# Substitutions in an antibody Fv directed at dihydrofolate reductase

An exposed β-sheet poses an awkward chemical problem for a binder. Its nonpolar side chains lie among backbone groups and charged residues that water already satisfies, so covering the former risks leaving the latter without partners. The site considered here, on dihydrofolate reductase from Eubacteriales, consists of such strands and their neighbouring loops.

Target sequence: MDLIVAVSSNWAIGKDNDLLFSLKTDMKYFRQNTLEKTVILGRKNLDSFPGGRPLPKRENLVLTHDPAFAREGAVICRSKAEIMDKIADQDPDRVMVIGGAEIYRLFLKDCRRAYVTRIDAAVEDADCFFPNLEEDPDWICTSVSEPMTENGLTFRFCIYENSACFA

Starting Fv: VH: QVQLVESGPGLVQPSQSLSITCTVSGFKLSTVPLHWVRQSPGKGLEWLGVIYVFDKKFYNAAFISRLSITKDNSKSQVFFKMNSLQPNDTAVYYCDRPPSWTQNTGYWGQGTLVTVSA VL: DVLMTQSPLSLPVSLGDQASISCRSSQTLLFFGGGNVLEWYLQKPGQSPKLLIYKASNRYYGVPDRFSGSGSGTDFTLKISRVEAEDLGVYYCFQSLPKHSTFGGGTKLEIK

This is the structural model for those sequences.
């Protein structure tokens, strides 16, 4: 399984349950890399989508411990073990962790690849963070796009690979 | 058009240091890793090390004590330095950009012969 | 370190023959997700190596379809369905694990 995330220069991913930045190019990149895949997300992340609806054309595996929670079009899972069972027979290239912060931390060591959009802006008052992969000895940045600019923000698509994740 | 060109000293005395520069064109060095490989006369290919996009480096264990790889993205250059050369370090030295998991392209330099006098 | 054992060391053929070259790794090269970090190269005399196959089975751009790679995990094979004169040279397998990469010992494809 892989993950996809957009981070600030200080590895922030959110503030007050919202995305830190609204970049059309990054939204397209997210769609391109998640479309027709299984996505793994937390309940808070699902609730932040328009109308609280699952992402269309993707199998949404939503992790929550709430025994009463249900959402039309989503597959509700109550544990990491349940998610791992549901994806056991799937092509790992077609499984994507999409957040939020607690879900990323839960699955990080099981991911082979991280699609990280790095945005050249610090967010000093952020309340959600992604682990700094440059400080992790197992995660290696193997590809970086040319810089792009949108809405006065410079950003790059980075690919990190988990050197400890072999079959 | 992707090109990698190695530039080295040709002849090195025993116990001296080797410095080779790989100059790249047709892509930005800030976007992909670069590897170093050598080939002794009449022998096979030997991987020496890699420098990744944000300067993480890994070396072949047999060379780690005497090998240093650095780069300058603004000059499109990767620098290879190896200390304490011996005659058995005589080889053609290559820089290369192999395919990655997400890239299906692979490019090699033409190589530069380095001879260590006996 | 990962050892790469390549066989045979020398493979004499007639033009038009099928050729088969084996490569074995001391450690699985399969990433979680079904990809193998294994490449095949051809080096002709006086030239740099040229990429033929990546991810064990994908032909590189411009490589003829008479070349095919197969295998997974620790055992890999390169096949040439009909050897042509331009195919002669030394074939190397290469494992491209992120922290350490290794070449096989090479297989010389030569005329009988």

All structures and binding outcomes described here come from computational prediction rather than experiment. Binder residues carry the prefix H: (heavy chain) or L: (light chain), and target residues have none. Numbering runs sequentially along each chain and follows no antibody convention. Each design is compared with its parent, the best design up to that point.

## H:Trp101Asp and L:Phe32Gly

This design is predicted to bind more tightly than the starting Fv and becomes the parent. In CDR-H3, tryptophan rests against Arg113, whereas aspartate adds a salt bridge to it, despite lying near the similarly charged Glu161. In CDR-L1, glycine gives up the ring's contacts with Arg112 and Cys165, while neighbouring L:Phe31 reaches Asn162 and Ser163. Charge pairing and loop flexibility may both help, but their effects are not separated.

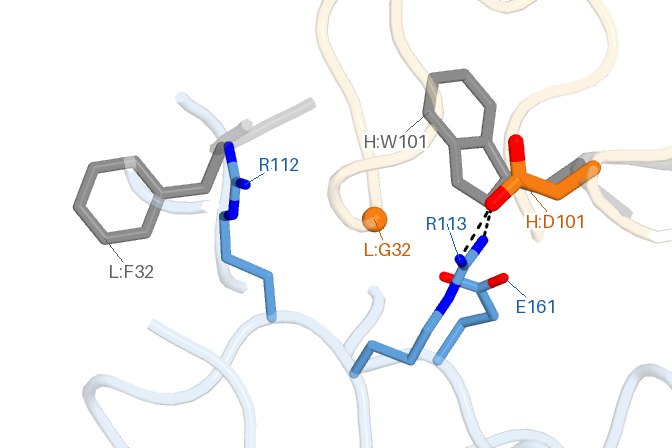
H:Trp101Asp and L:Phe32Gly near Arg112, Arg113 and Glu161, with the old binder overlaid on the new pose, old side chains gray, new ones orange and target residues blue. Each close-up shows one of several predicted models, with close polar atoms joined by dashes; only those that persist from model to model count as bonds in the text.

## H:Tyr52Leu, H:Phe54Leu and L:Gly34Asp

The calculation strongly disfavors this combination, and it is discarded. In the parent's CDR-H2, H:Tyr52 covers Ile140 and Thr142, and H:Phe54 meets Glu134, Cys141, Val144 and Cys158. L:Gly34 only grazes Arg113. The variant cannot be placed reliably on the target, so its contacts offer no explanation.

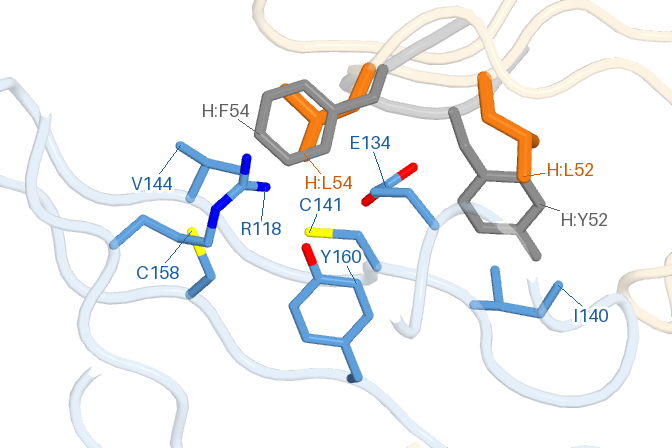
H:Tyr52Leu and H:Phe54Leu near Glu134, Ile140, Cys141, Val144 and Cys158.

## H:Tyr52Ile

This substitution alone is predicted to bind far more weakly and is dropped. Isoleucine only brushes Ile140 and Cys141, and H:Lys56 loses its hydrogen bonds to the Asp136 and Trp139 backbone. The broad tyrosine ring probably seats CDR-H2 on the strand in a way that a shorter, branched chain cannot. Its loss could also account for the preceding result.

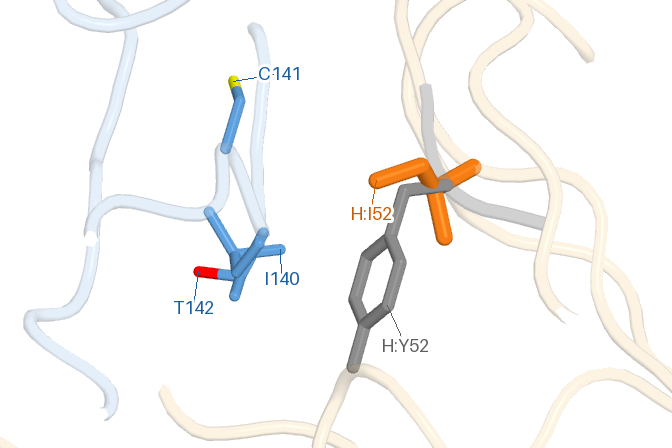
H:Tyr52Ile beside Ile140, Cys141 and Thr142.

## L:Val37Arg

Arginine here is predicted to boost binding and is carried forward. Valine makes no persistent target contact, but the longer, cationic side chain forms a salt bridge with Glu161, which L:Pro98 now also touches. Supplying a partner for this carboxylate is the likely benefit.

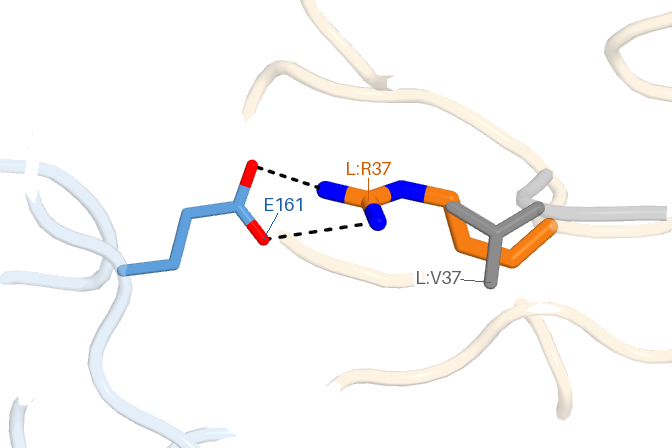
L:Val37Arg and the target's Glu161.

## L:Gly33Trp and L:Lys99Leu

The design ranks far worse, and the parent stands. Tryptophan lies against Asp91 and Pro92, but the backbone hydrogen bond from position 33 to Asp93 disappears. In CDR-L3, leucine preserves lysine's contacts with Ile140 and Ser163, yet cannot donate its hydrogen bonds to Ser163 and the Pro137 backbone. The added nonpolar surface apparently fails to repay these polar losses.

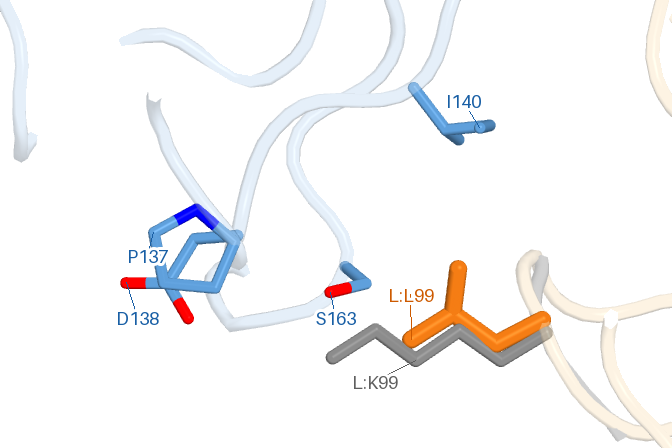
L:Lys99Leu among Pro137, Asp138, Ile140 and Ser163.

## L:Gly33Lys and L:Lys99Asn

This pair is predicted to destabilize the complex greatly and is set aside. Position 33 keeps its bond to Asp93, while asparagine retains only a contact with Ser163, losing Ile140 and lysine's hydrogen bonds. The loss shared with the previous design suggests that position 99 needs lysine's reach and amino group, although large side chains at position 33 could also be responsible.

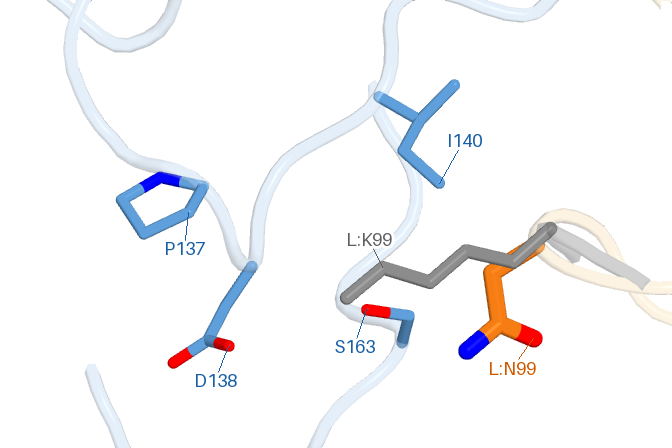
L:Lys99Asn among Pro137, Asp138, Ile140 and Ser163.

## L:Gly35Glu and L:Pro98Leu

The calculation favors this design, which becomes the parent. Where glycine has no lasting contact, glutamate forms salt bridges with Arg112 and Arg113. Leucine extends proline's contact with Glu161 to Ser163 and Phe166, and L:Gly32 gains a backbone hydrogen bond with Cys165. Together these seem to outweigh the approach of L:Arg37 to Arg113 and the loss of L:Lys99's bond to Ser163.

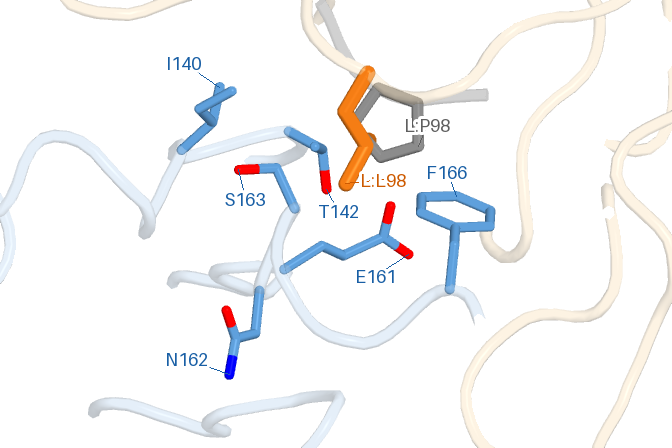
L:Pro98Leu near Glu161, Ser163 and Phe166.

## H:Ser30Thr

Predicted binding is essentially unchanged, so serine stays. Both residues merely skim Val144 from CDR-H1, and the extra methyl group appears to have little to bury.

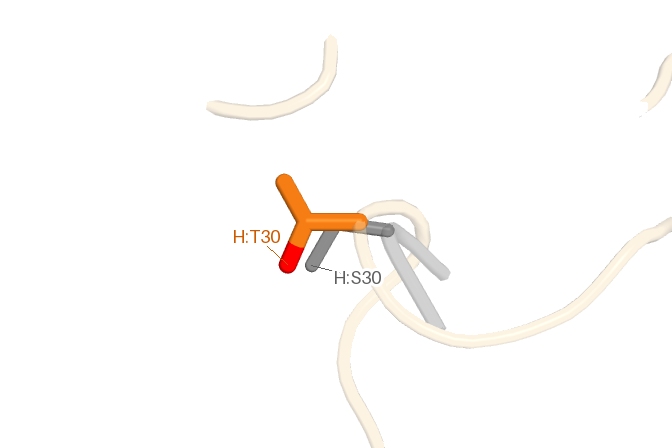
H:Ser30Thr, with no target residue close enough to be drawn.

## H:Asp101Phe, H:Thr102Phe and L:Leu97Met

This design is predicted to bind more tightly, and all three substitutions are retained. H:Phe101 exchanges the Arg113 salt bridge for contact with Tyr115 and Ile159, and removes a negative charge near Glu161. Threonine at position 102 touches Ile159 and hydrogen-bonds to Ser143. Phenylalanine bonds to Ser143 through its backbone and spreads across Tyr29, Ser143 to Ser145, and Phe157 to Ile159.

H:Gln103 also gains hydrogen bonds to Ser143 and the Val144 backbone, while methionine, like leucine, rests on Phe166. Burial of the sheet's nonpolar surface by CDR-H3 is a plausible explanation, though no substitution is tested alone.

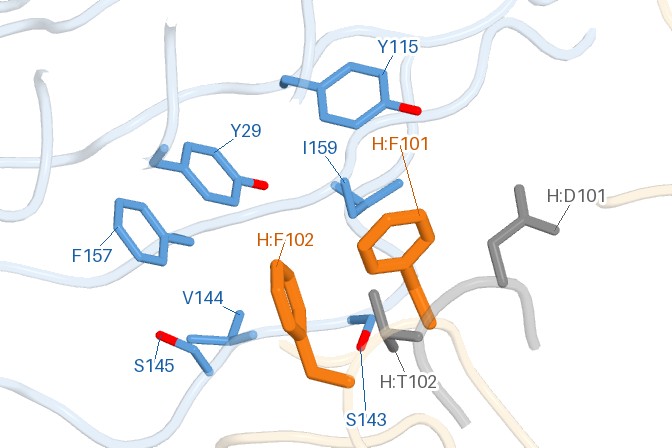
H:Asp101Phe and H:Thr102Phe near Tyr29, Tyr115, Phe157 and Ile159, with the old binder overlaid on the new pose.

## H:Thr31Ala and L:Thr28Gly

The pair ranks level with the parent and is not kept. Alanine preserves threonine's contact and backbone hydrogen bond with Val144, neither of which evidently needs the hydroxyl. Glycine largely gives up contact with Ala167, at no apparent cost.

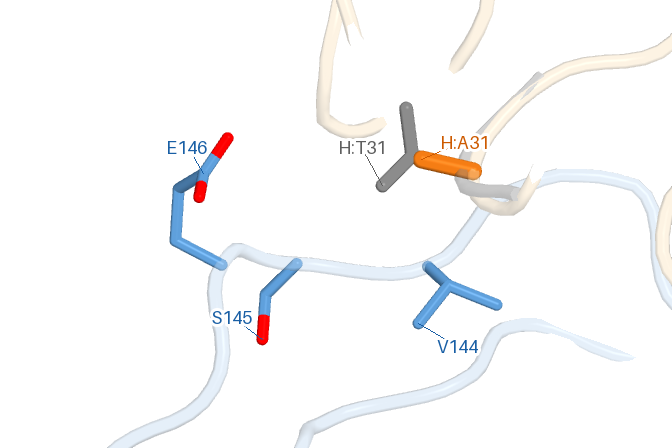
H:Thr31Ala beside Val144, Ser145 and Glu146.

## H:Pro33Leu and L:Gly34Met

These substitutions neither boost nor diminish predicted binding, and the parent remains. Leucine firms up proline's marginal contact with Thr142, and methionine lies against Asp91 and Pro92, where glycine has only slight contact. Added contact at these positions seems to be worth little.

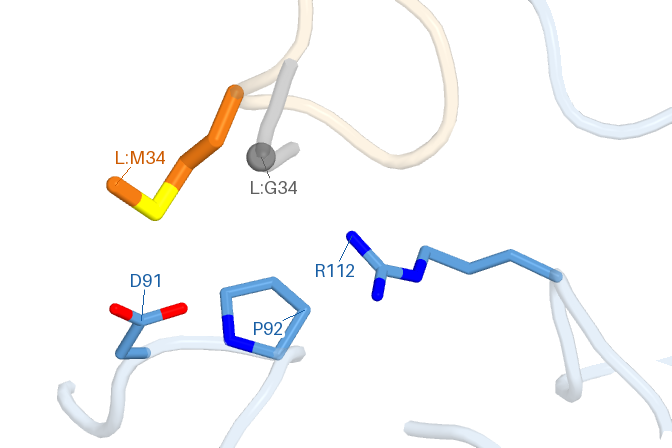
L:Gly34Met near Asp91, Pro92 and Arg112.

## L:Gly33Ser and L:Gly34Glu

The calculation shows no clear preference, so both glycines stay. Serine makes fuller contact with Pro92, while glutamate places a negative charge near Asp91 and Asp93. Solvent may screen this repulsion, or the salt bridge that L:Glu35 gains with Arg112 may offset it.

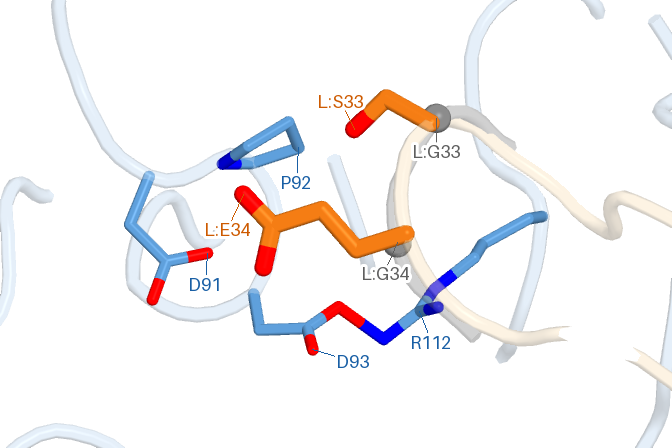
L:Gly33Ser and L:Gly34Glu near Asp91, Pro92, Asp93 and Arg112.

## H:Lys56Leu

The complex is predicted to be about as stable as before, and lysine is kept. Leucine trades hydrogen bonds to the Asp136 and Trp139 backbone for contact with Ile140. This tolerance suggests that losing those bonds does not by itself explain the H:Tyr52Ile result.

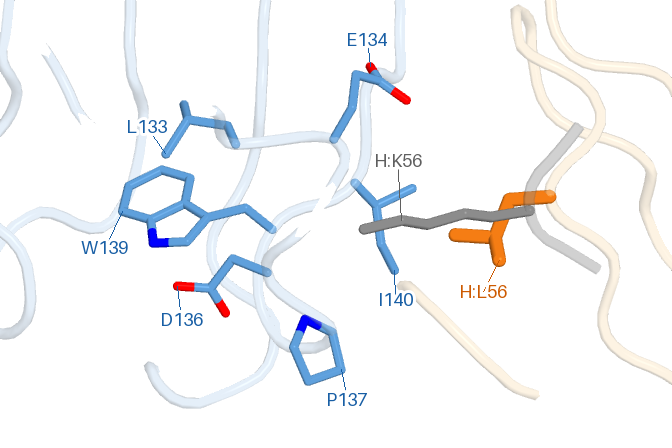
H:Lys56Leu near Asp136, Trp139 and Ile140.

## H:Phe54Pro and H:Phe102Leu

This design ranks about the same and is not adopted. Proline gives up Cys141 and Val144 and scarcely reaches Glu134, although H:Val53 gains a backbone hydrogen bond with Cys141. Leucine loses Tyr29 but keeps the sheet contacts and the bond to Ser143, suggesting that nonpolar bulk matters more than aromaticity at position 102.

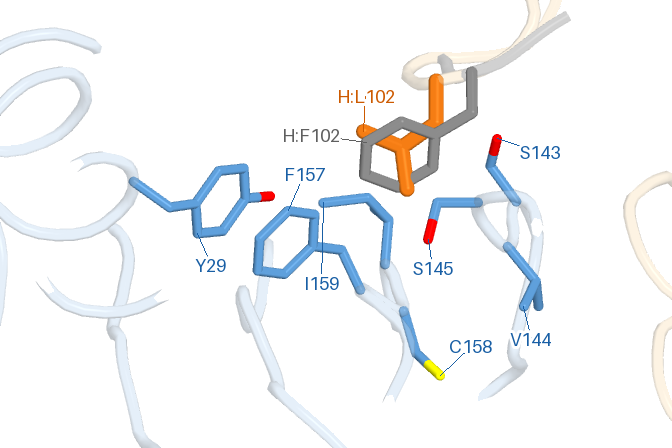
H:Phe102Leu near Tyr29, Ser143, Val144, Phe157 and Ile159.

## H:Thr105Glu and L:Met97Arg

Predicted binding again holds steady, leaving the parent in place. Neither residue at H:105 engages the target consistently. Arginine lies against Phe166 as methionine does, presumably using its aliphatic stem, and the loss of L:Leu30's backbone bond to Ala167 brings no evident penalty.

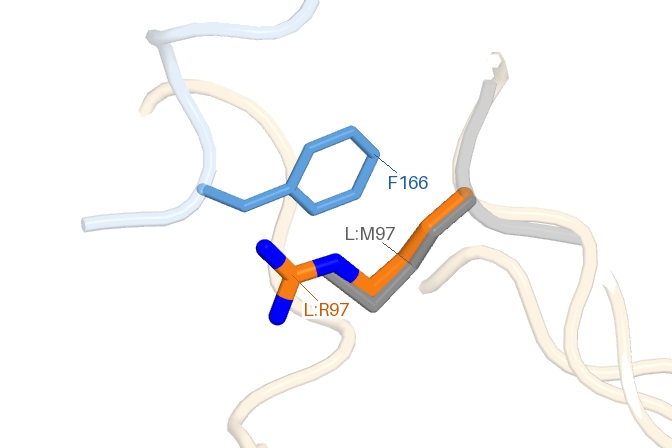
L:Met97Arg beside Phe166.

## H:Phe54Ile

Isoleucine ranks alongside phenylalanine and does not replace it. It keeps contact with Glu134 and Cys141 while losing Val144. A ring therefore appears dispensable here, which points further toward position 52 as the source of the penalty in the earlier design carrying H:Tyr52Leu.

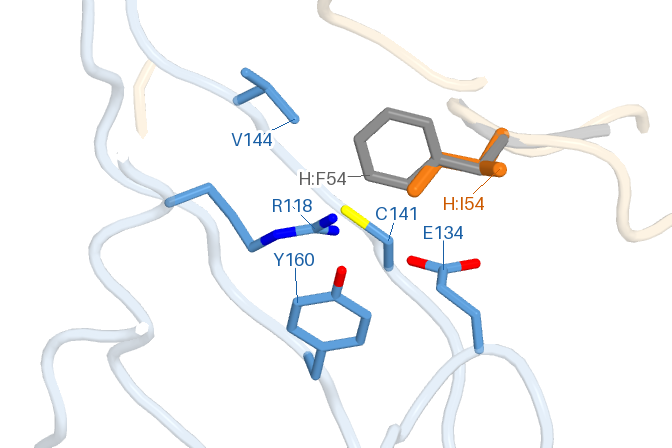
H:Phe54Ile near Glu134, Cys141 and Val144.

## The resulting design and the preferences of the site

The best design carries H:Trp101Phe, H:Thr102Phe, L:Phe32Gly, L:Gly35Glu, L:Val37Arg, L:Leu97Met and L:Pro98Leu. It ranks far better than the starting Fv, and its interface is predicted with confidence.

Final Fv: VH: QVQLVESGPGLVQPSQSLSITCTVSGFKLSTVPLHWVRQSPGKGLEWLGVIYVFDKKFYNAAFISRLSITKDNSKSQVFFKMNSLQPNDTAVYYCDRPPSFFQNTGYWGQGTLVTVSA VL: DVLMTQSPLSLPVSLGDQASISCRSSQTLLFGGGENRLEWYLQKPGQSPKLLIYKASNRYYGVPDRFSGSGSGTDFTLKISRVEAEDLGVYYCFQSMLKHSTFGGGTKLEIK

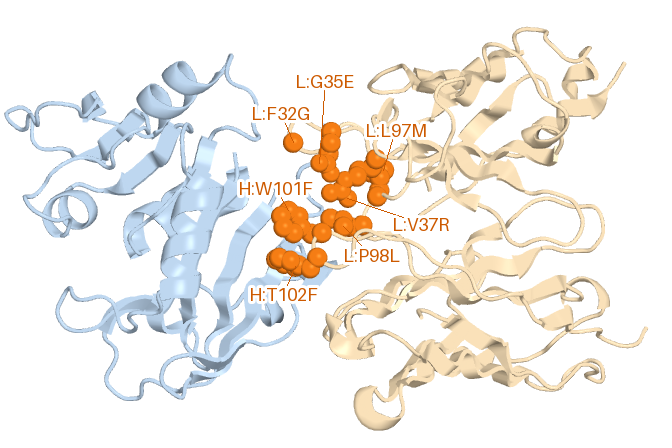
The whole final complex, with the target pale blue, the binder pale orange and side chains that differ from the start shown as orange spheres.

The predictions favor nonpolar coverage of the sheet, flanked by complementary charges. In the heavy chain, this means tyrosine at H:52 over Ile140 and Thr142, phenylalanine at H:101 against Tyr115 and Ile159, and phenylalanine or leucine at H:102 near Phe157. In the light chain, arginine at L:37 pairs with Glu161, glutamate at L:35 with Arg113, and lysine at L:99 with Asp138 and the Pro137 backbone, while leucine at L:98 covers Phe166. Of these preferences, only those at H:52 and L:37 rest on single substitutions.

Positions H:30, H:31, H:54, H:56, L:34 and L:97 tolerate change without predicted gain. The calculations argue against replacing H:Tyr52 with a branched aliphatic residue, and against giving up L:Lys99 while placing a large side chain at L:33.